Researcher: The target is a DUF2577 domain-containing protein: MADTVWIDNMRQIMMKAVDAGEPCDILQGKVVSTAPPAVRLNQKITLSGPQLLIPQYLTDHAVEMDIPGVGSVAVTVKGALKTGDVVFMLQKRGGQQYLIMARR
The starting minibinder is: SSERERRLLEFLEFLQEYRREIMRSRRVYERKKREGKITELSFRVAMRLLKDAGEIYEVFREFALSRLREVRRRNN
Where do they meet?

Modeller: Binder helix 1 lies against target strand residues Ile26, Phe88 and Met101. Helix 2 runs from target Met65 and Ile67 along the helical face bearing Ile7, Met10, Met14 and Val18. All structures and binding effects here are computed, not measured.

Researcher: Tell me whether p.Glu10Ile + p.Glu55Asp + p.Phe63Tyr + p.Arg67Val binds better or worse.

Modeller: Neither; predicted binding is about equal, so the parent sequence stays. Ile10 trades polar bonds with target Gln28 and Arg104 for packing against Phe88. Val67 loses a hydrogen bond to the target's Cys24 backbone, but Tyr63 supplies one, perhaps compensating.

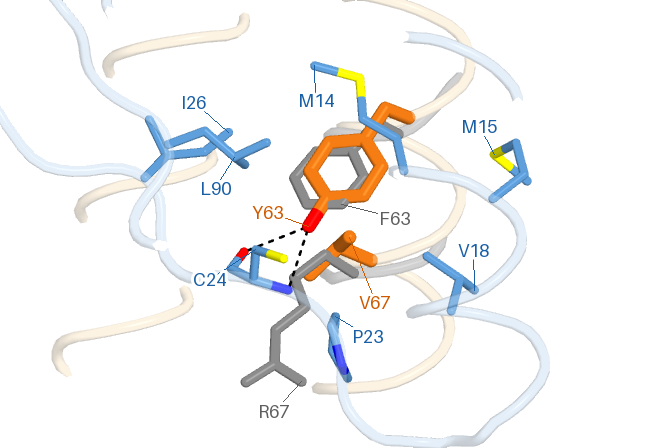
Mutations p.Phe63Tyr + p.Arg67Val, old side chains gray and new orange, near target Pro23, Cys24 and Ile26 in blue. Here and below, any dashes link polar atoms that lie close in one sampled model; the text goes by what most predictions agree on, which may be fewer bonds.

Researcher: Does binding rise after p.Arg4Phe + p.Phe11Met + p.Val45Ile + p.Arg48Lys?

Modeller: No, it is predicted to fall sharply, with no reliable placement. Losing Arg4's salt bridge to target Asp25, or Phe11's ring against target Ile26, Phe88 and Met101, may contribute.

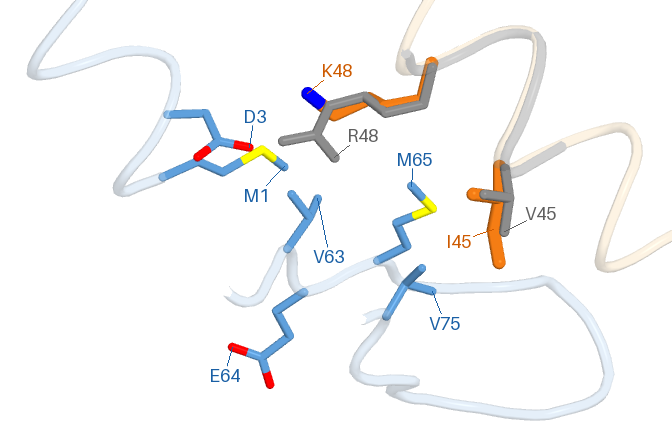
Mutations p.Val45Ile + p.Arg48Lys, overlaid on the earlier pose, near target Glu64, Met65 and Val75.

Researcher: Is p.Arg7Asn + p.Val45Ile + p.Phe60His + p.Ser66Arg likely to gain or lose affinity?

Modeller: A gain is predicted, making this the parent sequence. His60 preserves the packing and adds a hydrogen bond to target Tyr57. Arg66 reaches target Met15 and pairs with Asp19, Asn7 bonds to the target's Ile26 backbone, and Ile45 keeps valine's partners. The added polar bonds plausibly help.

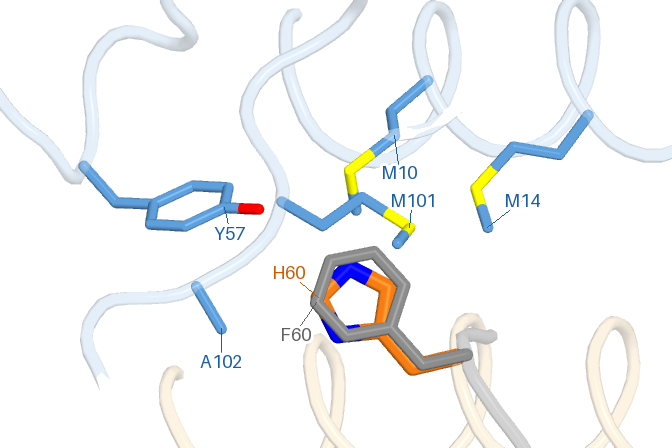
Mutation p.Phe60His near target Met10, Tyr57 and Met101.

Researcher: Does p.Arg4Tyr + p.Phe11Ile + p.Arg44Glu + p.Glu62Leu bind less well than that parent sequence?

Modeller: Yes, far less well in the prediction, which finds no convincing complex. Binder Arg4's charge and Phe11's ring again disappear together, so their effects remain entangled.

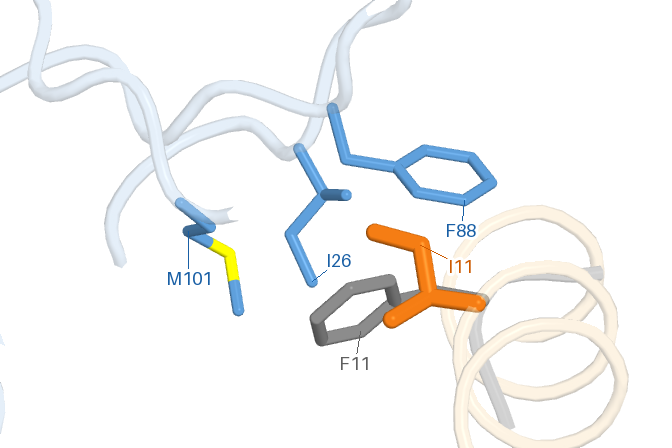
Mutation p.Phe11Ile near target Ile26, Phe88 and Met101.

Researcher: Would p.Phe11Leu + p.Phe14Met + p.Asp52Lys + p.His60Tyr be preferred?

Modeller: No, the parent sequence is predicted to bind far better. Lys52 turns a like-charge pairing with target Asp3 into a salt bridge, and Tyr60 adds a backbone bond. However, Met14 loses target Ala102 and Arg103. Although Leu11 keeps its partners, removing both aromatic rings may outweigh the gains.

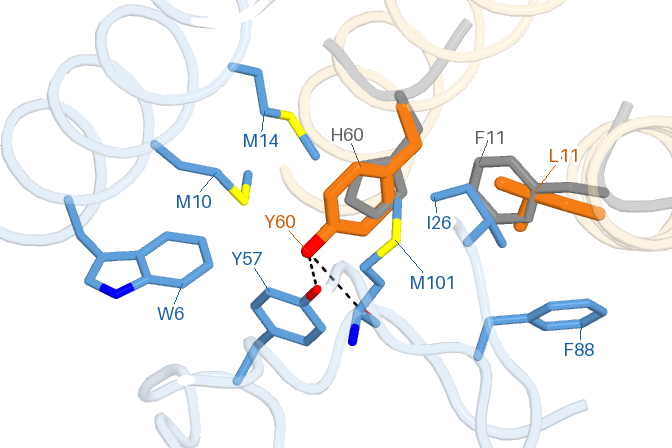
Mutations p.Phe11Leu + p.His60Tyr near target Tyr57, Phe88 and Met101.

Researcher: Does p.Leu8Lys + p.Phe14Glu + p.Arg44Met + p.Arg48Asn leave binding better or worse?

Modeller: Far worse, as modelled. Lys8 and Glu14 gain salt bridges to target Asp25 and Arg104 but surrender packing against Ile26, Ala102 and Arg103. Asn48 loses the bond to the target's Glu64 backbone. Charge pairing seems a poor substitute for hydrophobic contact here.

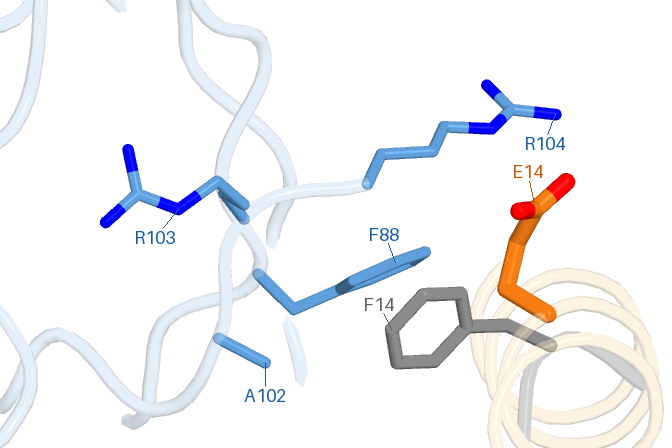
Mutation p.Phe14Glu near target Phe88 and Arg104.

Researcher: Assess whether p.Glu10Gln + p.Phe14Val + p.Glu55Leu + p.Arg67Ser gains or loses affinity.

Modeller: It is expected to lose affinity. Neutral Gln10 gives up the salt bridge to target Arg104, smaller Val14 misses target Ala102 and Arg103, and Ser67 no longer bonds to target Cys24.

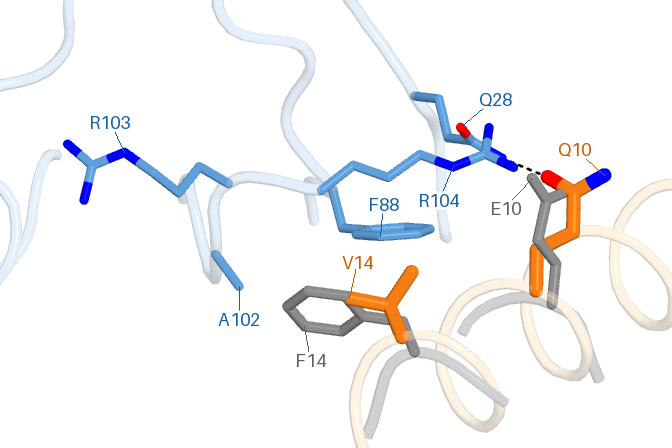
Mutations p.Glu10Gln + p.Phe14Val near target Gln28, Phe88 and Arg104.

Researcher: Does p.Arg4Gln + p.Asn7Ile + p.Arg44Pro + p.Arg48Glu bind less well?

Modeller: Yes, predicted binding is much weaker, with no dependable pose. The side chains that bond to target Asp25, Ile26 and Glu64 are replaced, and proline may distort helix 2.

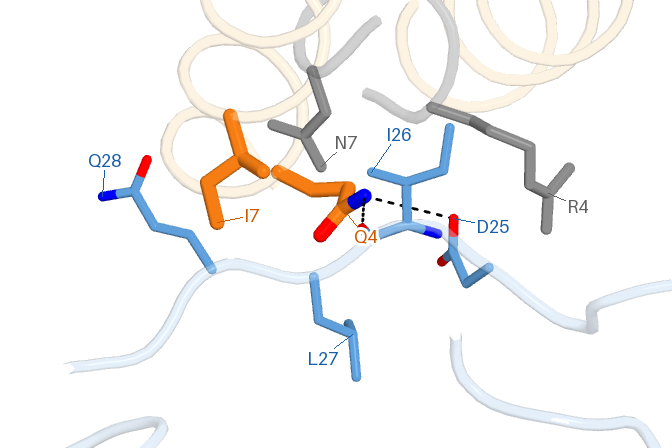
Mutations p.Arg4Gln + p.Asn7Ile near target Asp25 and Ile26.

Researcher: Would p.Arg44Glu + p.Ala53Glu + p.Glu55Met + p.His60Gln be preferred?

Modeller: Yes, it is predicted to bind better and becomes the parent sequence. Gln60, whose amide can donate and accept hydrogen bonds, keeps target Tyr57 and adds the Met101 backbone. Met55 settles against target Ile7. Glu44 loses target Pro68, and Glu53 makes no lasting contact. The first two look helpful, though neither is isolated.

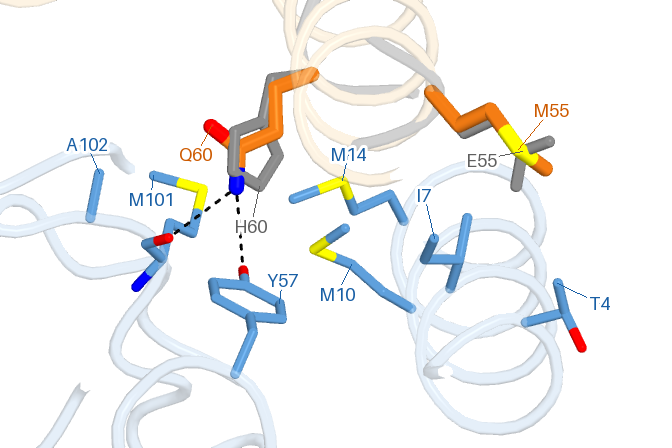
Mutations p.Glu55Met + p.His60Gln near target Ile7, Tyr57 and Met101.

Researcher: Is binding better or worse with p.Glu10Lys + p.Arg48Met + p.Val59Leu + p.Phe63Leu?

Modeller: Much worse, by prediction. Lys10 forfeits the bonds to target Gln28 and Arg104, Met48 cannot bond to the target's Asp66 backbone, and Leu63 loses target Cys24 and Ile26. Leu59's broader packing apparently cannot compensate.

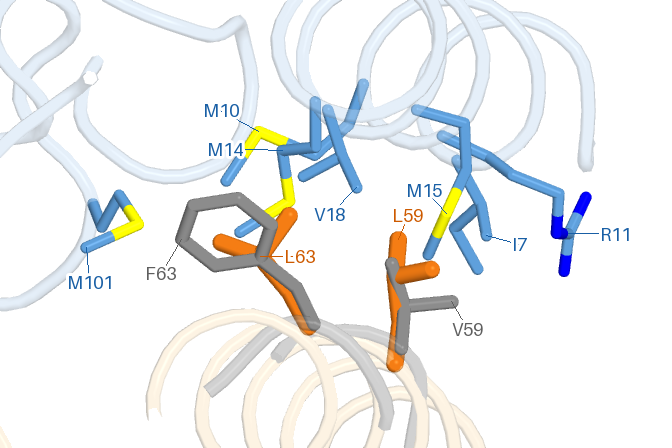
Mutations p.Val59Leu + p.Phe63Leu near target Met10, Met14 and Val18.

Researcher: Determine whether binding rises after p.Asn7Arg + p.Tyr29Phe + p.Glu44Arg + p.Gln60Phe.

Modeller: No, computed binding falls, although Arg7 gains a salt bridge to target Asp25. Phe60 touches the same methionines but lacks the hydrogen bonds to target Tyr57 and Met101, suggesting this greasy site rewards a polar tip.

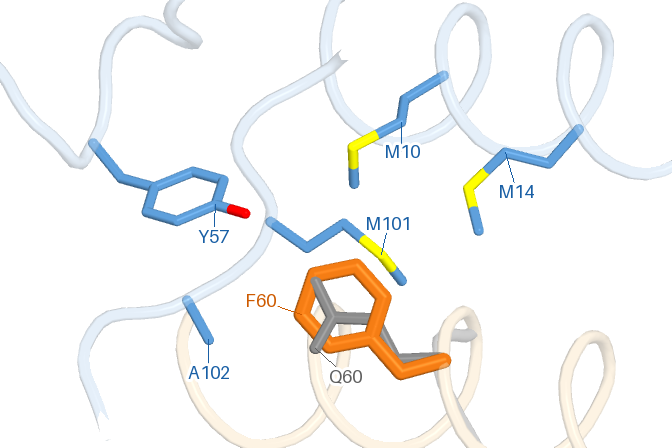
Mutation p.Gln60Phe near target Met14, Tyr57 and Met101.

Researcher: Should p.Glu10Ala + p.Val59Thr + p.Glu62Val + p.Glu70Lys gain or lose affinity?

Modeller: A loss is predicted. Ala10 drops the bonds to target Gln28 and Arg104, and Val62 leaves target Met15. Thr59 keeps its neighbours but is more polar. Lys70's new bond to the target's Val18 backbone seems insufficient.

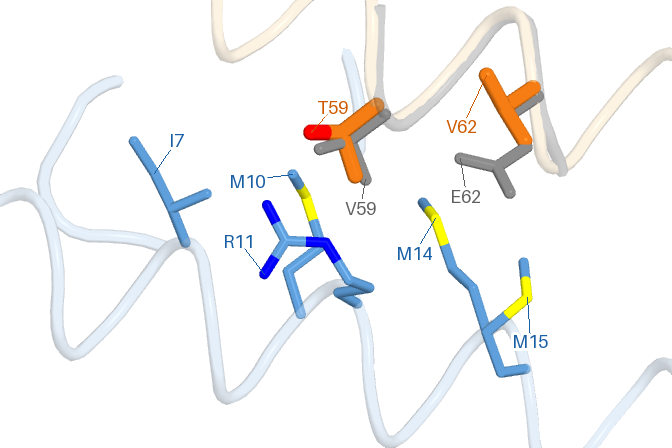
Mutations p.Val59Thr + p.Glu62Val near target Met10, Arg11 and Met15.

Researcher: Does p.Ser25Gly + p.Glu35Ala + p.Lys51Asp + p.Met55Glu bind less well?

Modeller: No, about as well in the model, and the parent sequence stays. The first three positions hardly engage the target. Glu55 still lies against target Ile7, so methionine seems dispensable there.

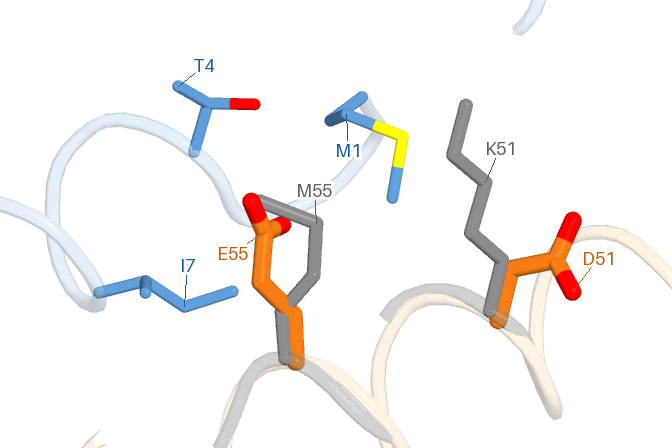
Mutations p.Lys51Asp + p.Met55Glu near target Met1 and Ile7.

Researcher: Would p.Phe14Met + p.Ile45Leu + p.Arg66Ala + p.Arg67Lys be preferred?

Modeller: No, predictions strongly favor the parent sequence. Binder Met14 again misses target Ala102 and Arg103, while Ala66 loses target Met15 and the Asp19 salt bridge. Leu45 keeps its partners, and Lys67 moves its backbone bond to target Glu22.

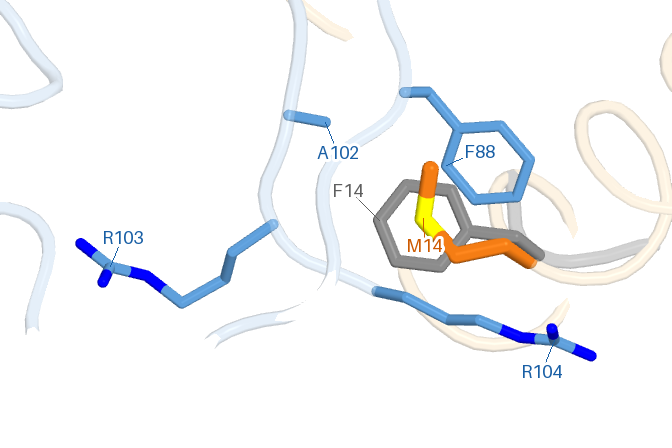
Mutation p.Phe14Met near target Phe88, Ala102 and Arg103.

Researcher: Tell me whether p.Val59Met + p.Phe63Val + p.Arg67Phe + p.Glu70Trp binds better or worse.

Modeller: Neither; modelled binding is similar, so the parent sequence stands. Val63 withdraws from target Val18, Cys24, Ile26 and Leu90, but Phe67 covers them, and Met59 spreads along the target helix. A ring one turn away may substitute for the original.

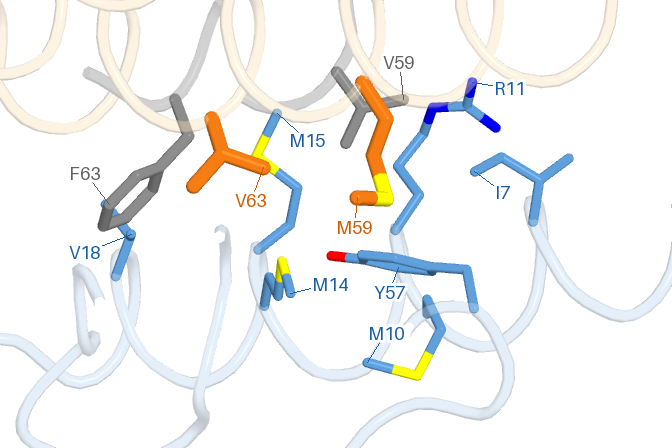
Mutations p.Val59Met + p.Phe63Val near target Met10, Met14 and Val18.

Researcher: Does binding rise after p.Leu8Ala + p.Arg48Leu + p.Val59Gly + p.Gln60Leu?

Modeller: No, it is predicted to fall. Tiny Ala8 and Gly59 scarcely reach the target, while Leu48 and Leu60 cannot maintain the hydrogen bonds to target Asp66, Tyr57 and Met101.

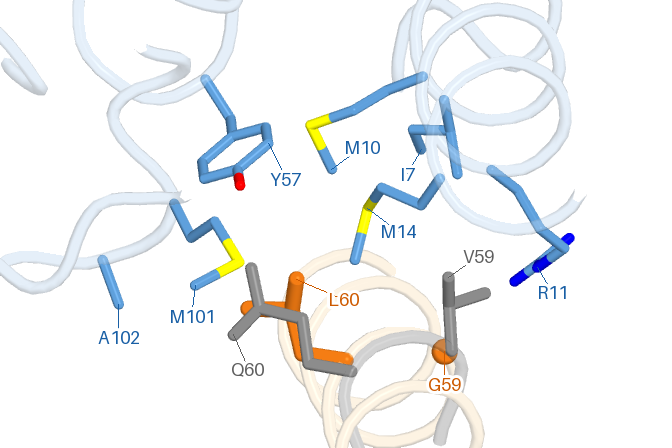
Mutations p.Val59Gly + p.Gln60Leu near target Arg11, Tyr57 and Met101.

Researcher: Which design comes out best overall?

Modeller: The one from round nine, predicted to bind better than the start, with a confidently modelled interface. It carries p.Arg7Asn + p.Arg44Glu + p.Val45Ile + p.Ala53Glu + p.Glu55Met + p.Phe60Gln + p.Ser66Arg.
Its sequence is: SSERERNLLEFLEFLQEYRREIMRSRRVYERKKREGKITELSFEIAMRLLKDEGMIYEVQREFALRRLREVRRRNN

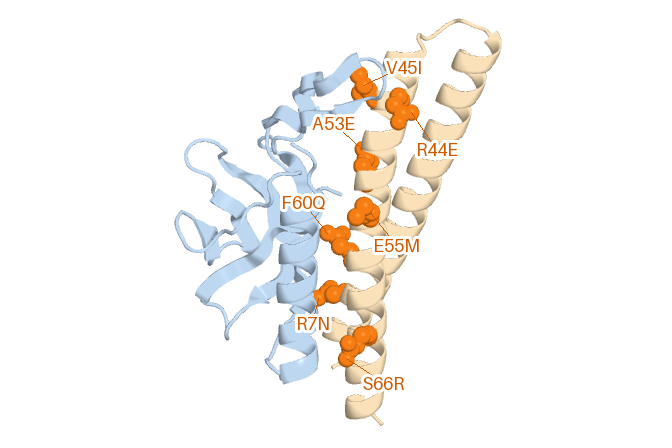
The final complex, target pale blue and binder pale orange, with side chains changed from the start as orange spheres.

Researcher: What does this target want from a binder?

Modeller: Mutations come in groups, so individual roles are inferences. On helix 1, predictions favor aromatic Phe11 and Phe14 around target Phe88, hydrophobic Leu8 against target Ile26, and positive Arg4 beside target Asp25. Glu10 suits target Arg104, though a variant with isoleucine there holds level.

On helix 2, they favor Arg48 bonding to the target backbone, hydrophobic side chains at 45, 56 and 59, and Gln60 combining packing with hydrogen bonds. They also favor a ring at 63, or perhaps 67, over target Val18, Ile26 and Leu90, and Arg66 beside target Asp19.

Every round replacing binder Arg4, Leu8, Phe11, Phe14 or Arg48 fares worse. The predictions also argue against a purely hydrophobic residue at 60, and against sacrificing helix 1's packing for new salt bridges.